Client: The target is nucleoside 2-deoxyribosyltransferase from Halobacteria: MTLSIYYAAPLFTQAELDFNERVVEMLEAEGYDVFLPQRDGLESDTLSEEKGAEEAMQEIFELDRKNVLDADLVTATLDGRVPSEGVCVEMAFAYDHDIPVIAFKTDRRTFGFREEYNAMLYGLFEEKVETPEALVEAVGKYDN

The starting nanobody is: EVQLVESGGGLVQAGGSLRLSCVASGITFPAAFLAWYRQPPGNERDWVATIYFKYIFYADSVKGRFTVSRDNAKNTLYLQMNSLEPEDTATYYCWDFGSNIWGQGTLVTVSS

Predicted structure:
Amino acid sequence: MTLSIYYAAPLFTQAELDFNERVVEMLEAEGYDVFLPQRDGLESDTLSEEKGAEEAMQEIFELDRKNVLDADLVTATLDGRVPSEGVCVEMAFAYDHDIPVIAFKTDRRTFGFREEYNAMLYGLFEEKVETPEALVEAVGKYDN
Amino acid sequence: EVQLVESGGGLVQAGGSLRLSCVASGITFPAAFLAWYRQPPGNERDWVATIYFKYIFYADSVKGRFTVSRDNAKNTLYLQMNSLEPEDTATYYCWDFGSNIWGQGTLVTVSS
């Protein structure tokens, strides 16, 4: 059975999008099945004209949540001045459903005074790694 | 500053096709949540379609006839409109959710 990974990451800048694709390629080269939201979203059914854009946003949320809950493992990129709100929510979904989370942070800046004082974030993941190579290694611990 | 410029509107007979373009600047285009709306004469704006990464949604009235797409290299959003009907007559606008900026619109007239 192929290990399935939900790749939770910020999707705001071109640099983030490019980095996400490169890291996911490294994971896929090891044979894992990786869901990357910027790449793997699907065309959905029609929506009402009256609530179109808001309904589309809700549908994206539901589809991404289902993909988190269907994964064996979540890798969560915490890069940024603060972790992305969306990534934090996806980590919490995984945690609450007994899906392990590996935090991935290459950003040398700390969020807040000391990162470890953020108990609500640090309680969500099994370990934190700081390079793509270390991430690939950590994910391998979950491969049967 | 965000700018959206639509083009490609015109007069077309029922059953015909048109392709609308919306050129965007001032946004991270590949990550943008973008939509097409239309405003029929004397009516309010109606949602037509939305695109965000690979997520694409259509209004019931256009599904199967209209196709939204984009070219990230050209910062351009497209609306391919096939099997046009007189009821599709409207000014078509593109819209960026993140900035809440609208384009100026492009008029599509579908004659019987």

Consultant: All structures and binding effects here are computed, and would need confirming by experiment.

Client: Numbering each chain sequentially, what about valine in place of the binder's Tyr55, methionine in place of Tyr58 and lysine in place of Ala59?

Consultant: This CDR2 mutant is expected to reduce affinity sharply. In the starting baseline, Tyr55 hydrogen-bonds to target Asp64, Tyr58 pairs backbones with target Leu47, and Ala59 touches target Glu49. The mutant cannot be placed reliably, so its contacts are unknown.

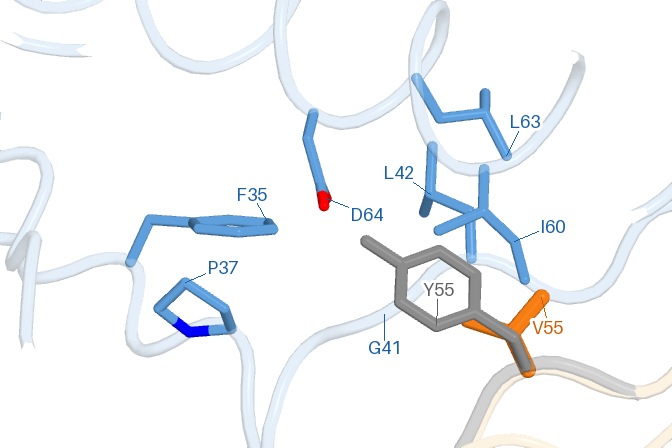
Valine in place of Tyr55 near target Asp64, with old side chain gray, new orange and target blue. The close-ups each come from a single predicted structure, whose polar contacts are dashed; the text goes by what most predictions agree on, which may be fewer bonds.

Client: And valine in place of Ile56, with leucine in place of Phe97?

Consultant: Predicted affinity is essentially unchanged, so the baseline stays. In CDR3, leucine preserves the contact with target Met57. In CDR2, Val56 loses packing against target Glu43 and a backbone bond to Ser44, apparently at little net cost.

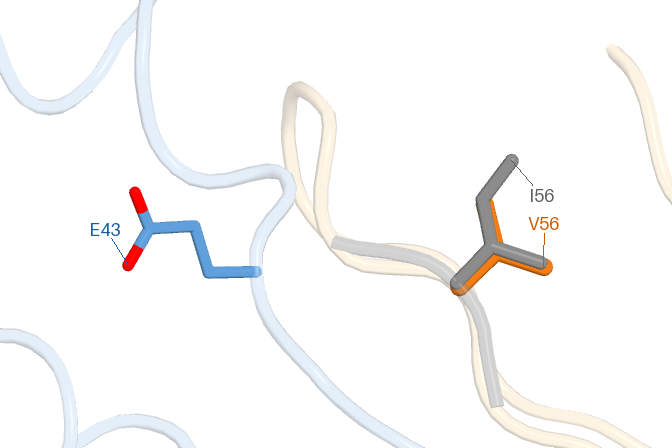
Valine in place of Ile56, beside target Glu43.

Client: Leucine in place of Tyr55 and tyrosine in place of Phe57?

Consultant: Binding is far less likely, by the model. No dependable structure emerges, but leucine cannot hydrogen-bond to target Asp64 as tyrosine does, which may matter.

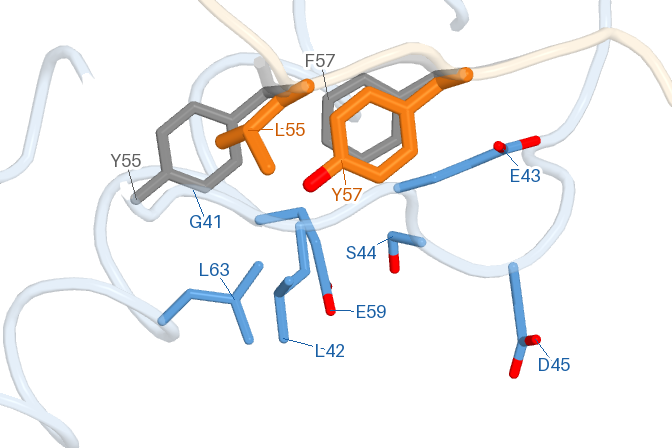
Leu55 and Tyr57 overlaid on the baseline pose, near target Glu59 and Leu63.

Client: Arginine in place of Tyr55, again with tyrosine in place of Phe57?

Consultant: This pair is expected to enhance affinity and becomes the baseline. Arg55 forms a salt bridge with target Asp64 and hydrogen-bonds to the target's Pro37 backbone. Tyr57 retains most of phenylalanine's packing, though binder Lys54 and Ile56 lose contacts. Only position 55 differs from the previous mutant, so arginine outperforms leucine, plausibly by complementing the acidic aspartate.

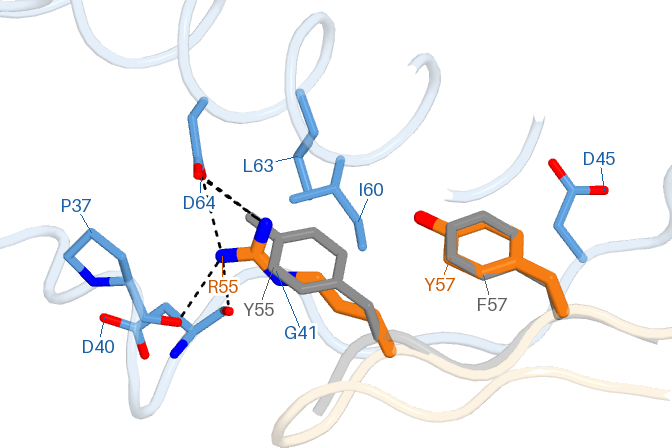
Arg55 and Tyr57 with target Pro37, Ile60 and Asp64.

Client: Threonine in place of Ala31, arginine in place of Tyr52 and tyrosine in place of Phe53?

Consultant: Expected affinity falls steeply, and the binding geometry is uncertain. In the baseline's CDR2, Tyr52 rests on target Ile60, and Phe53 on target Leu11, Leu17 and Gln38. These mostly hydrophobic partners may disfavor added polarity.

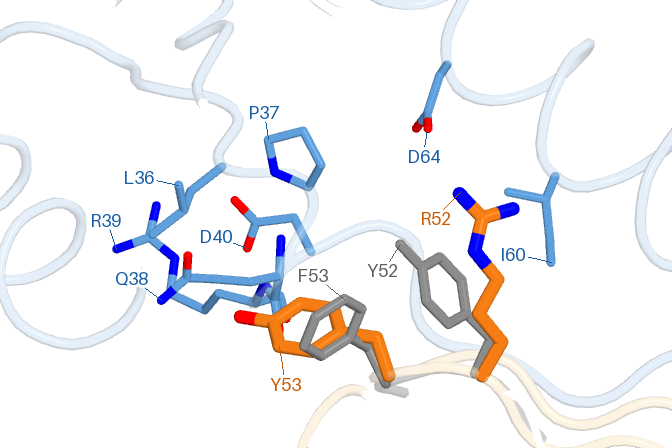
Arg52 and Tyr53 overlaid on the baseline pose, near target Gln38 and Ile60.

Client: What about valine in place of Thr50, phenylalanine in place of Tyr52 and valine in place of Ile56?

Consultant: The model makes this mutant much less likely to bind. Thr50 and Tyr52 ordinarily meet target Ala56 and Ile60, but those contacts don't explain why such conservative mutations leave no credible complex.

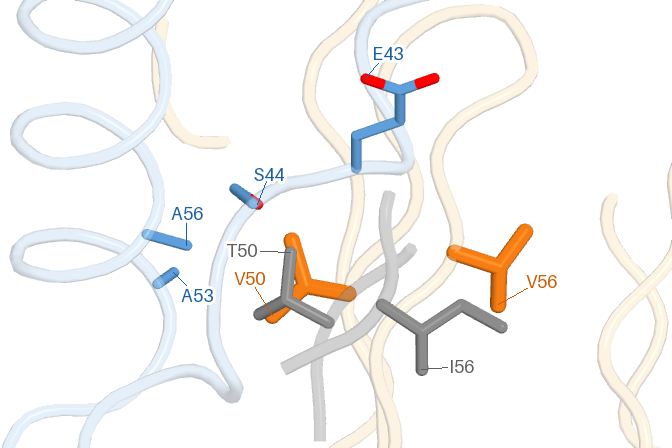
Val50 and Val56 with target Ala56 and Ser44.

Client: Tyrosine in place of Ala31, tyrosine in place of Phe53 and leucine in place of Arg55?

Consultant: A large reduction in affinity is expected, with no trustworthy placement. Leucine cannot keep the salt bridge to target Asp64, and the tyrosines might crowd target Leu11 and Leu17.

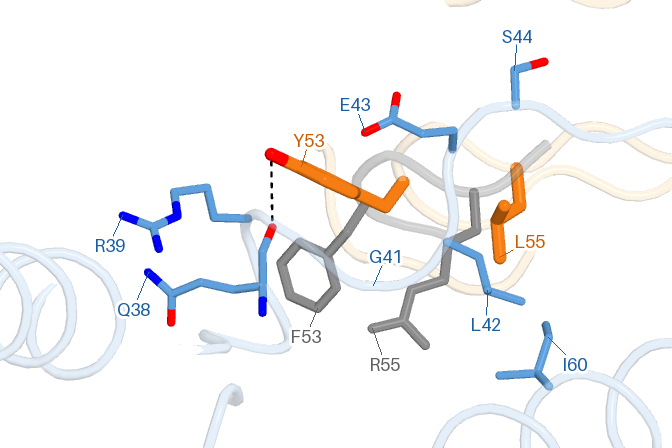
Leu55 and Tyr53 with target Gln38, Gly41 and Ile60.

Client: Serine in place of Thr28, valine in place of Ala31 and phenylalanine in place of Ile56?

Consultant: This mutant is more likely to bind, by the model, and all three mutations join the baseline. In CDR1, Ser28 loosens contact with target Thr13, while Val31 settles against target Leu11, Phe12, Thr13 and Leu17, a patch alanine only grazes. Unlike the loosely touching isoleucine, Phe56 lies against target Leu42 and Ser44 and pairs backbones with Glu43 and Asp45. Binder Lys54 and Arg55 also gain hydrogen bonds to the target backbone. Fuller hydrophobic packing probably helps, though no mutation is isolated.

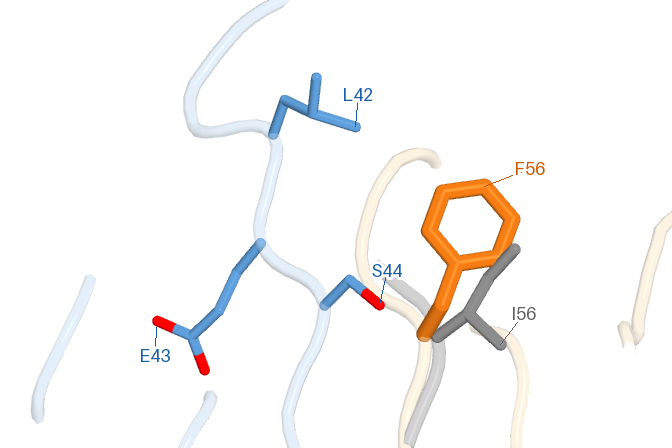
Phenylalanine in place of Ile56, beside target Leu42, Glu43 and Ser44.

Client: Threonine in place of Val31, leucine in place of Phe33 and aspartate in place of Tyr52?

Consultant: Predicted affinity drops greatly, without a clear binding mode. Threonine and aspartate bring polarity to hydrophobic contacts, while leucine removes the CDR1 ring covering target Ala53, Met57 and Ile60. Any could contribute.

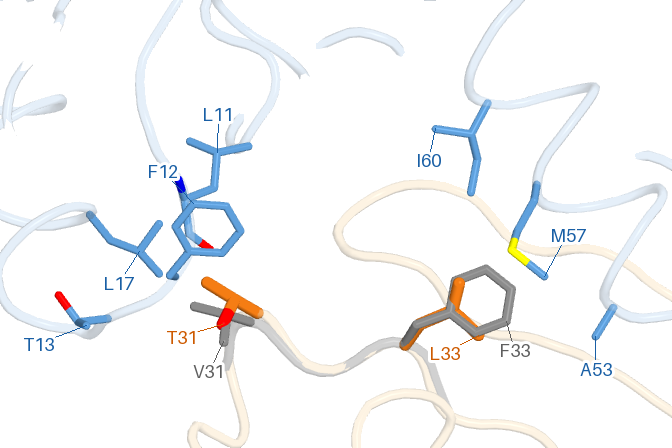
Thr31 and Leu33 overlaid on the baseline pose, near target Leu17 and Met57.

Client: Lysine in place of Tyr52, valine in place of Phe56 and glycine in place of Tyr58?

Consultant: These are expected to reduce affinity severely. The arrangement is unresolved, but three rings disappear, and flexible glycine may loosen the backbone pairing with target Asp45 and Leu47.

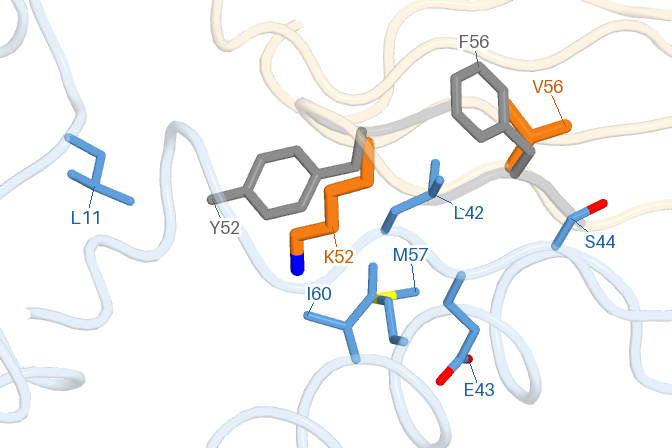
Lys52 and Val56 overlaid on the baseline pose, near target Ile60 and Leu42.

Client: Alanine in place of Val31, tyrosine in place of Arg55 and leucine in place of Tyr57?

Consultant: By the model, binding becomes much less likely, with no reliable fit. The two reversions presumably surrender CDR1 packing and the salt bridge, and leucine lacks Tyr57's hydroxyl for bonding to target Glu43.

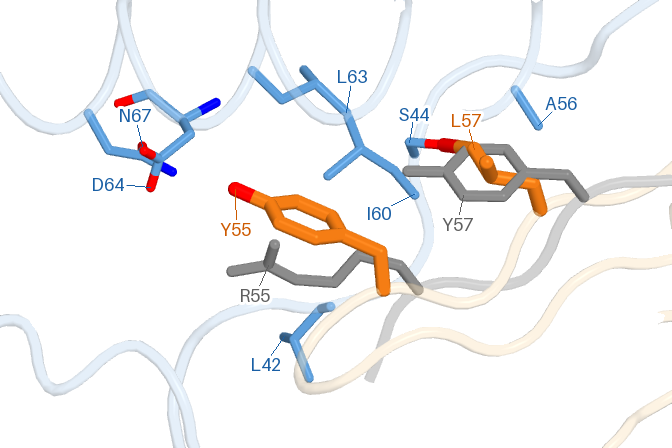
Tyr55 and Leu57 with target Ala56, Ile60 and Asp64.

Client: How about proline in place of Phe33 and leucine in place of Phe56?

Consultant: Affinity is expected to fall substantially. Pro33 keeps target Met57 but loses Ala53 and Ile60. Leu56 keeps target Ser44 but loses Leu42 and both backbone bonds. Binder Val31 also sheds contacts, suggesting that the smaller side chains loosen the wider interface.

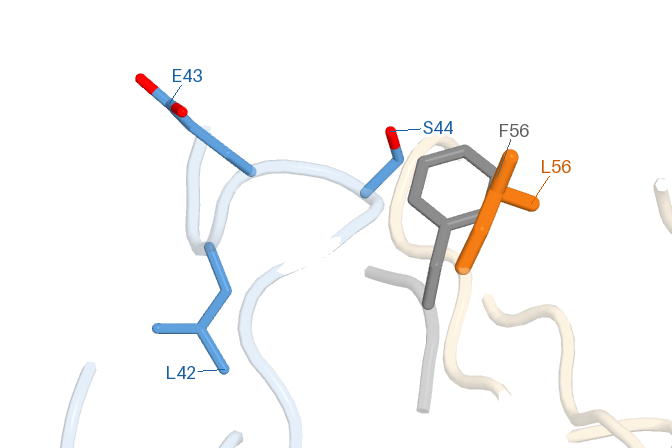
Leucine in place of Phe56, beside target Leu42 and Ser44.

Client: Valine in place of Phe33, lysine in place of Tyr58 and valine in place of Phe97?

Consultant: This mutant is far less likely to bind, by the model, and its position is uncertain. Both phenylalanines touch target Met57, which short valines may struggle to reach.

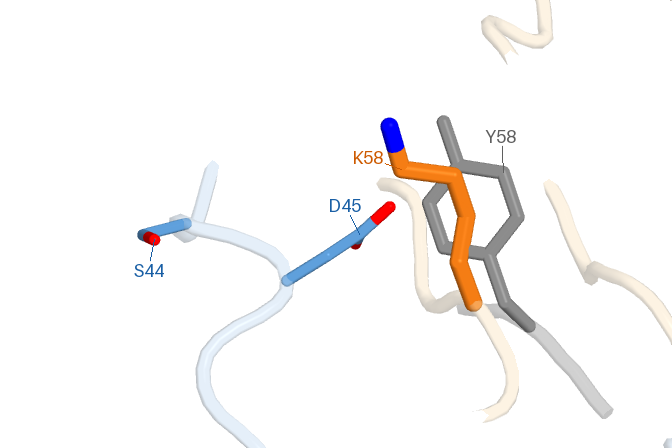
Lysine in place of Tyr58, near target Ser44 and Asp45.

Client: Tryptophan in place of Phe56 and phenylalanine in place of Tyr57?

Consultant: Together they are expected to reduce affinity greatly. Trp56 only skims the target, losing the packing on Leu42 and Ser44 and both backbone bonds, perhaps because its larger ring fits poorly. Phe57 still rests on target Leu47, Ala56, Glu59 and Ile60, but gives up the hydrogen bond to Glu43.

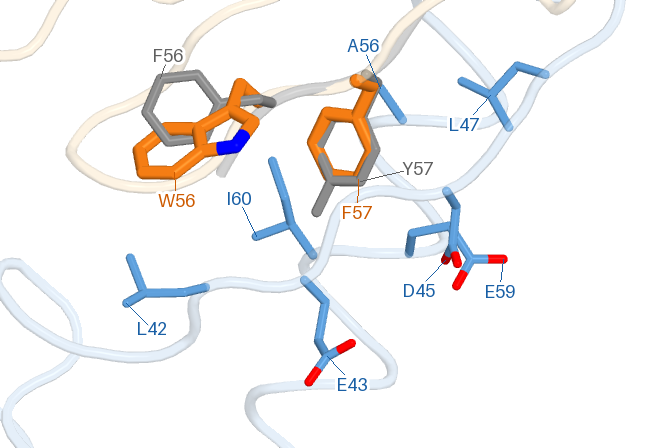
Trp56 and Phe57 with target Leu42, Glu43 and Leu47.

Client: Aspartate in place of Ser28 and glutamine in place of Phe33?

Consultant: The prediction is much weaker binding, without a convincing complex. Ser28 only brushes the target, whereas Phe33 covers a hydrophobic helix face that polar glutamine probably suits poorly. Aspartate's charge could also contribute.

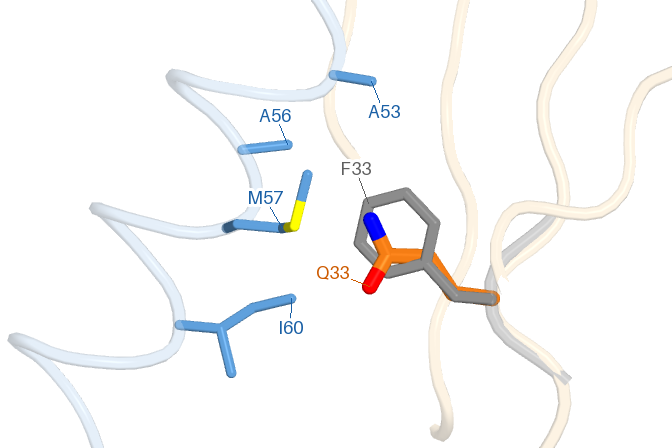
Glutamine in place of Phe33, overlaid on the baseline pose near target Ala53, Met57 and Ile60.

Client: What about tyrosine in place of Val31 and methionine in place of Phe33?

Consultant: Expected affinity is far lower, and the model cannot settle on a placement. Tyrosine may be too bulky for the patch around target Leu11 and Leu17. Methionine is hydrophobic, but may not cover the target helix as a flat ring does.

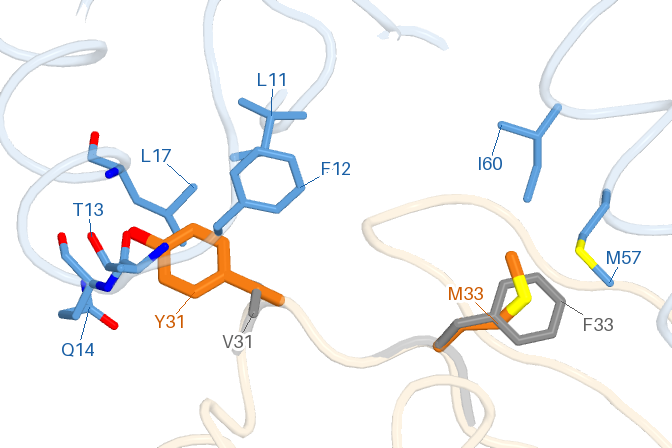
Tyr31 and Met33 overlaid on the baseline pose, near target Leu11, Leu17 and Met57.

Client: Isoleucine in place of Phe56 and tyrosine in place of Phe97?

Consultant: This pair is much less likely to bind, by the model, and its contacts are uncertain. Returning to isoleucine may sacrifice the packing on target Leu42 and the neighboring backbone bonds, while tyrosine adds a hydroxyl near hydrophobic target Met57. Their effects cannot be separated.

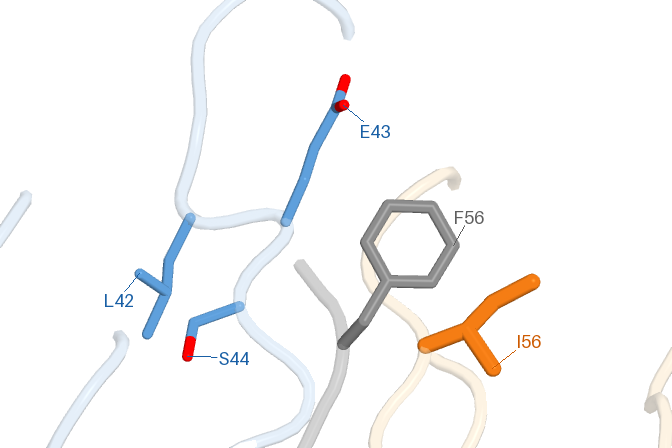
Isoleucine in place of Phe56, near target Leu42, Glu43 and Ser44.

Client: Threonine in place of Pro30, methionine in place of Lys54 and leucine in place of Trp95?

Consultant: A steep loss of affinity is expected, and the nanobody sits differently. In the baseline's CDR2, Lys54 touches target Leu42 and pairs backbones with Glu43; Met54 instead meets target Leu11. Pro30 in CDR1 and Trp95 in CDR3 contact the target only lightly, and their replacements make no consistent contact.

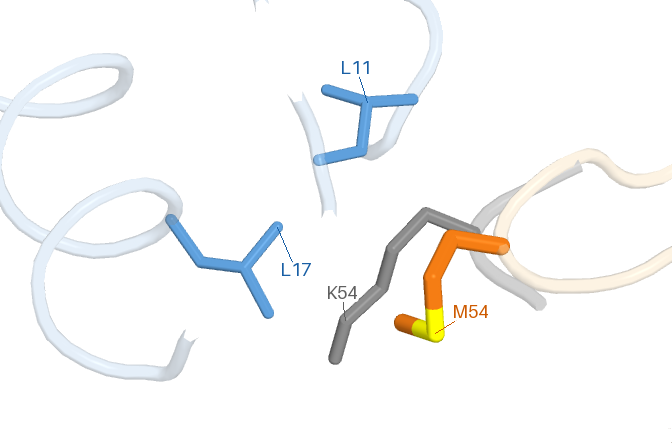
Methionine in place of Lys54 near target Leu11 and Leu17, with the baseline binder overlaid on the new pose.

Client: Which design comes out best overall?

Consultant: The baseline carrying Ser28, Val31, Arg55, Phe56 and Tyr57. It is expected to bind more tightly than the starting nanobody, with moderate confidence in its predicted interface. Its sequence is: EVQLVESGGGLVQAGGSLRLSCVASGISFPVAFLAWYRQPPGNERDWVATIYFKRFYYADSVKGRFTVSRDNAKNTLYLQMNSLEPEDTATYYCWDFGSNIWGQGTLVTVSS

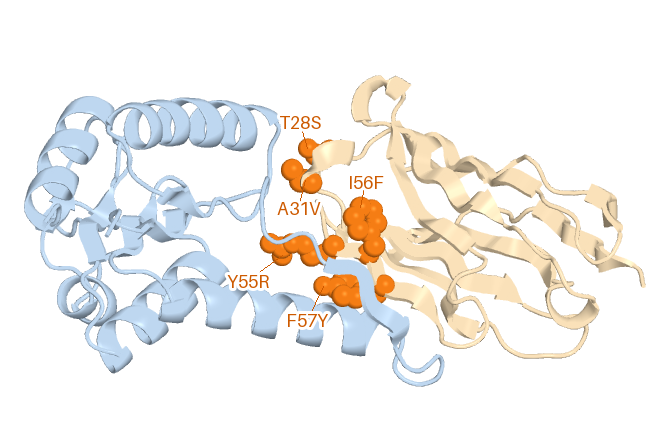
The whole final complex, with the target pale blue, the binder pale orange and the side chains that differ from the start as orange spheres.

Client: What does this target want from a binder?

Consultant: The predictions favor a CDR2 whose positions 54, 56 and 58 pair backbones with target Glu43, Asp45 and Leu47. Along that stretch they favor arginine at 55 for target Asp64, phenylalanine at 56 against target Leu42, and tyrosine at 57, which both packs on the target helix and hydrogen-bonds to target Glu43.

They also favor well-sized hydrophobic side chains: binder Val31 and Phe53 on target Leu11 and Leu17, and the rings of binder Phe33 and Tyr52 on the helix bearing target Met57 and Ile60. Binder position 97 appears to accept phenylalanine or leucine.

They disfavor removing the rings at binder positions 33 and 58, adding charge at 52, putting polar or bulky residues at 31, using aliphatic residues at 55, and shrinking or enlarging Phe56. Since every mutant combines several mutations, most of these single-position preferences remain inferences.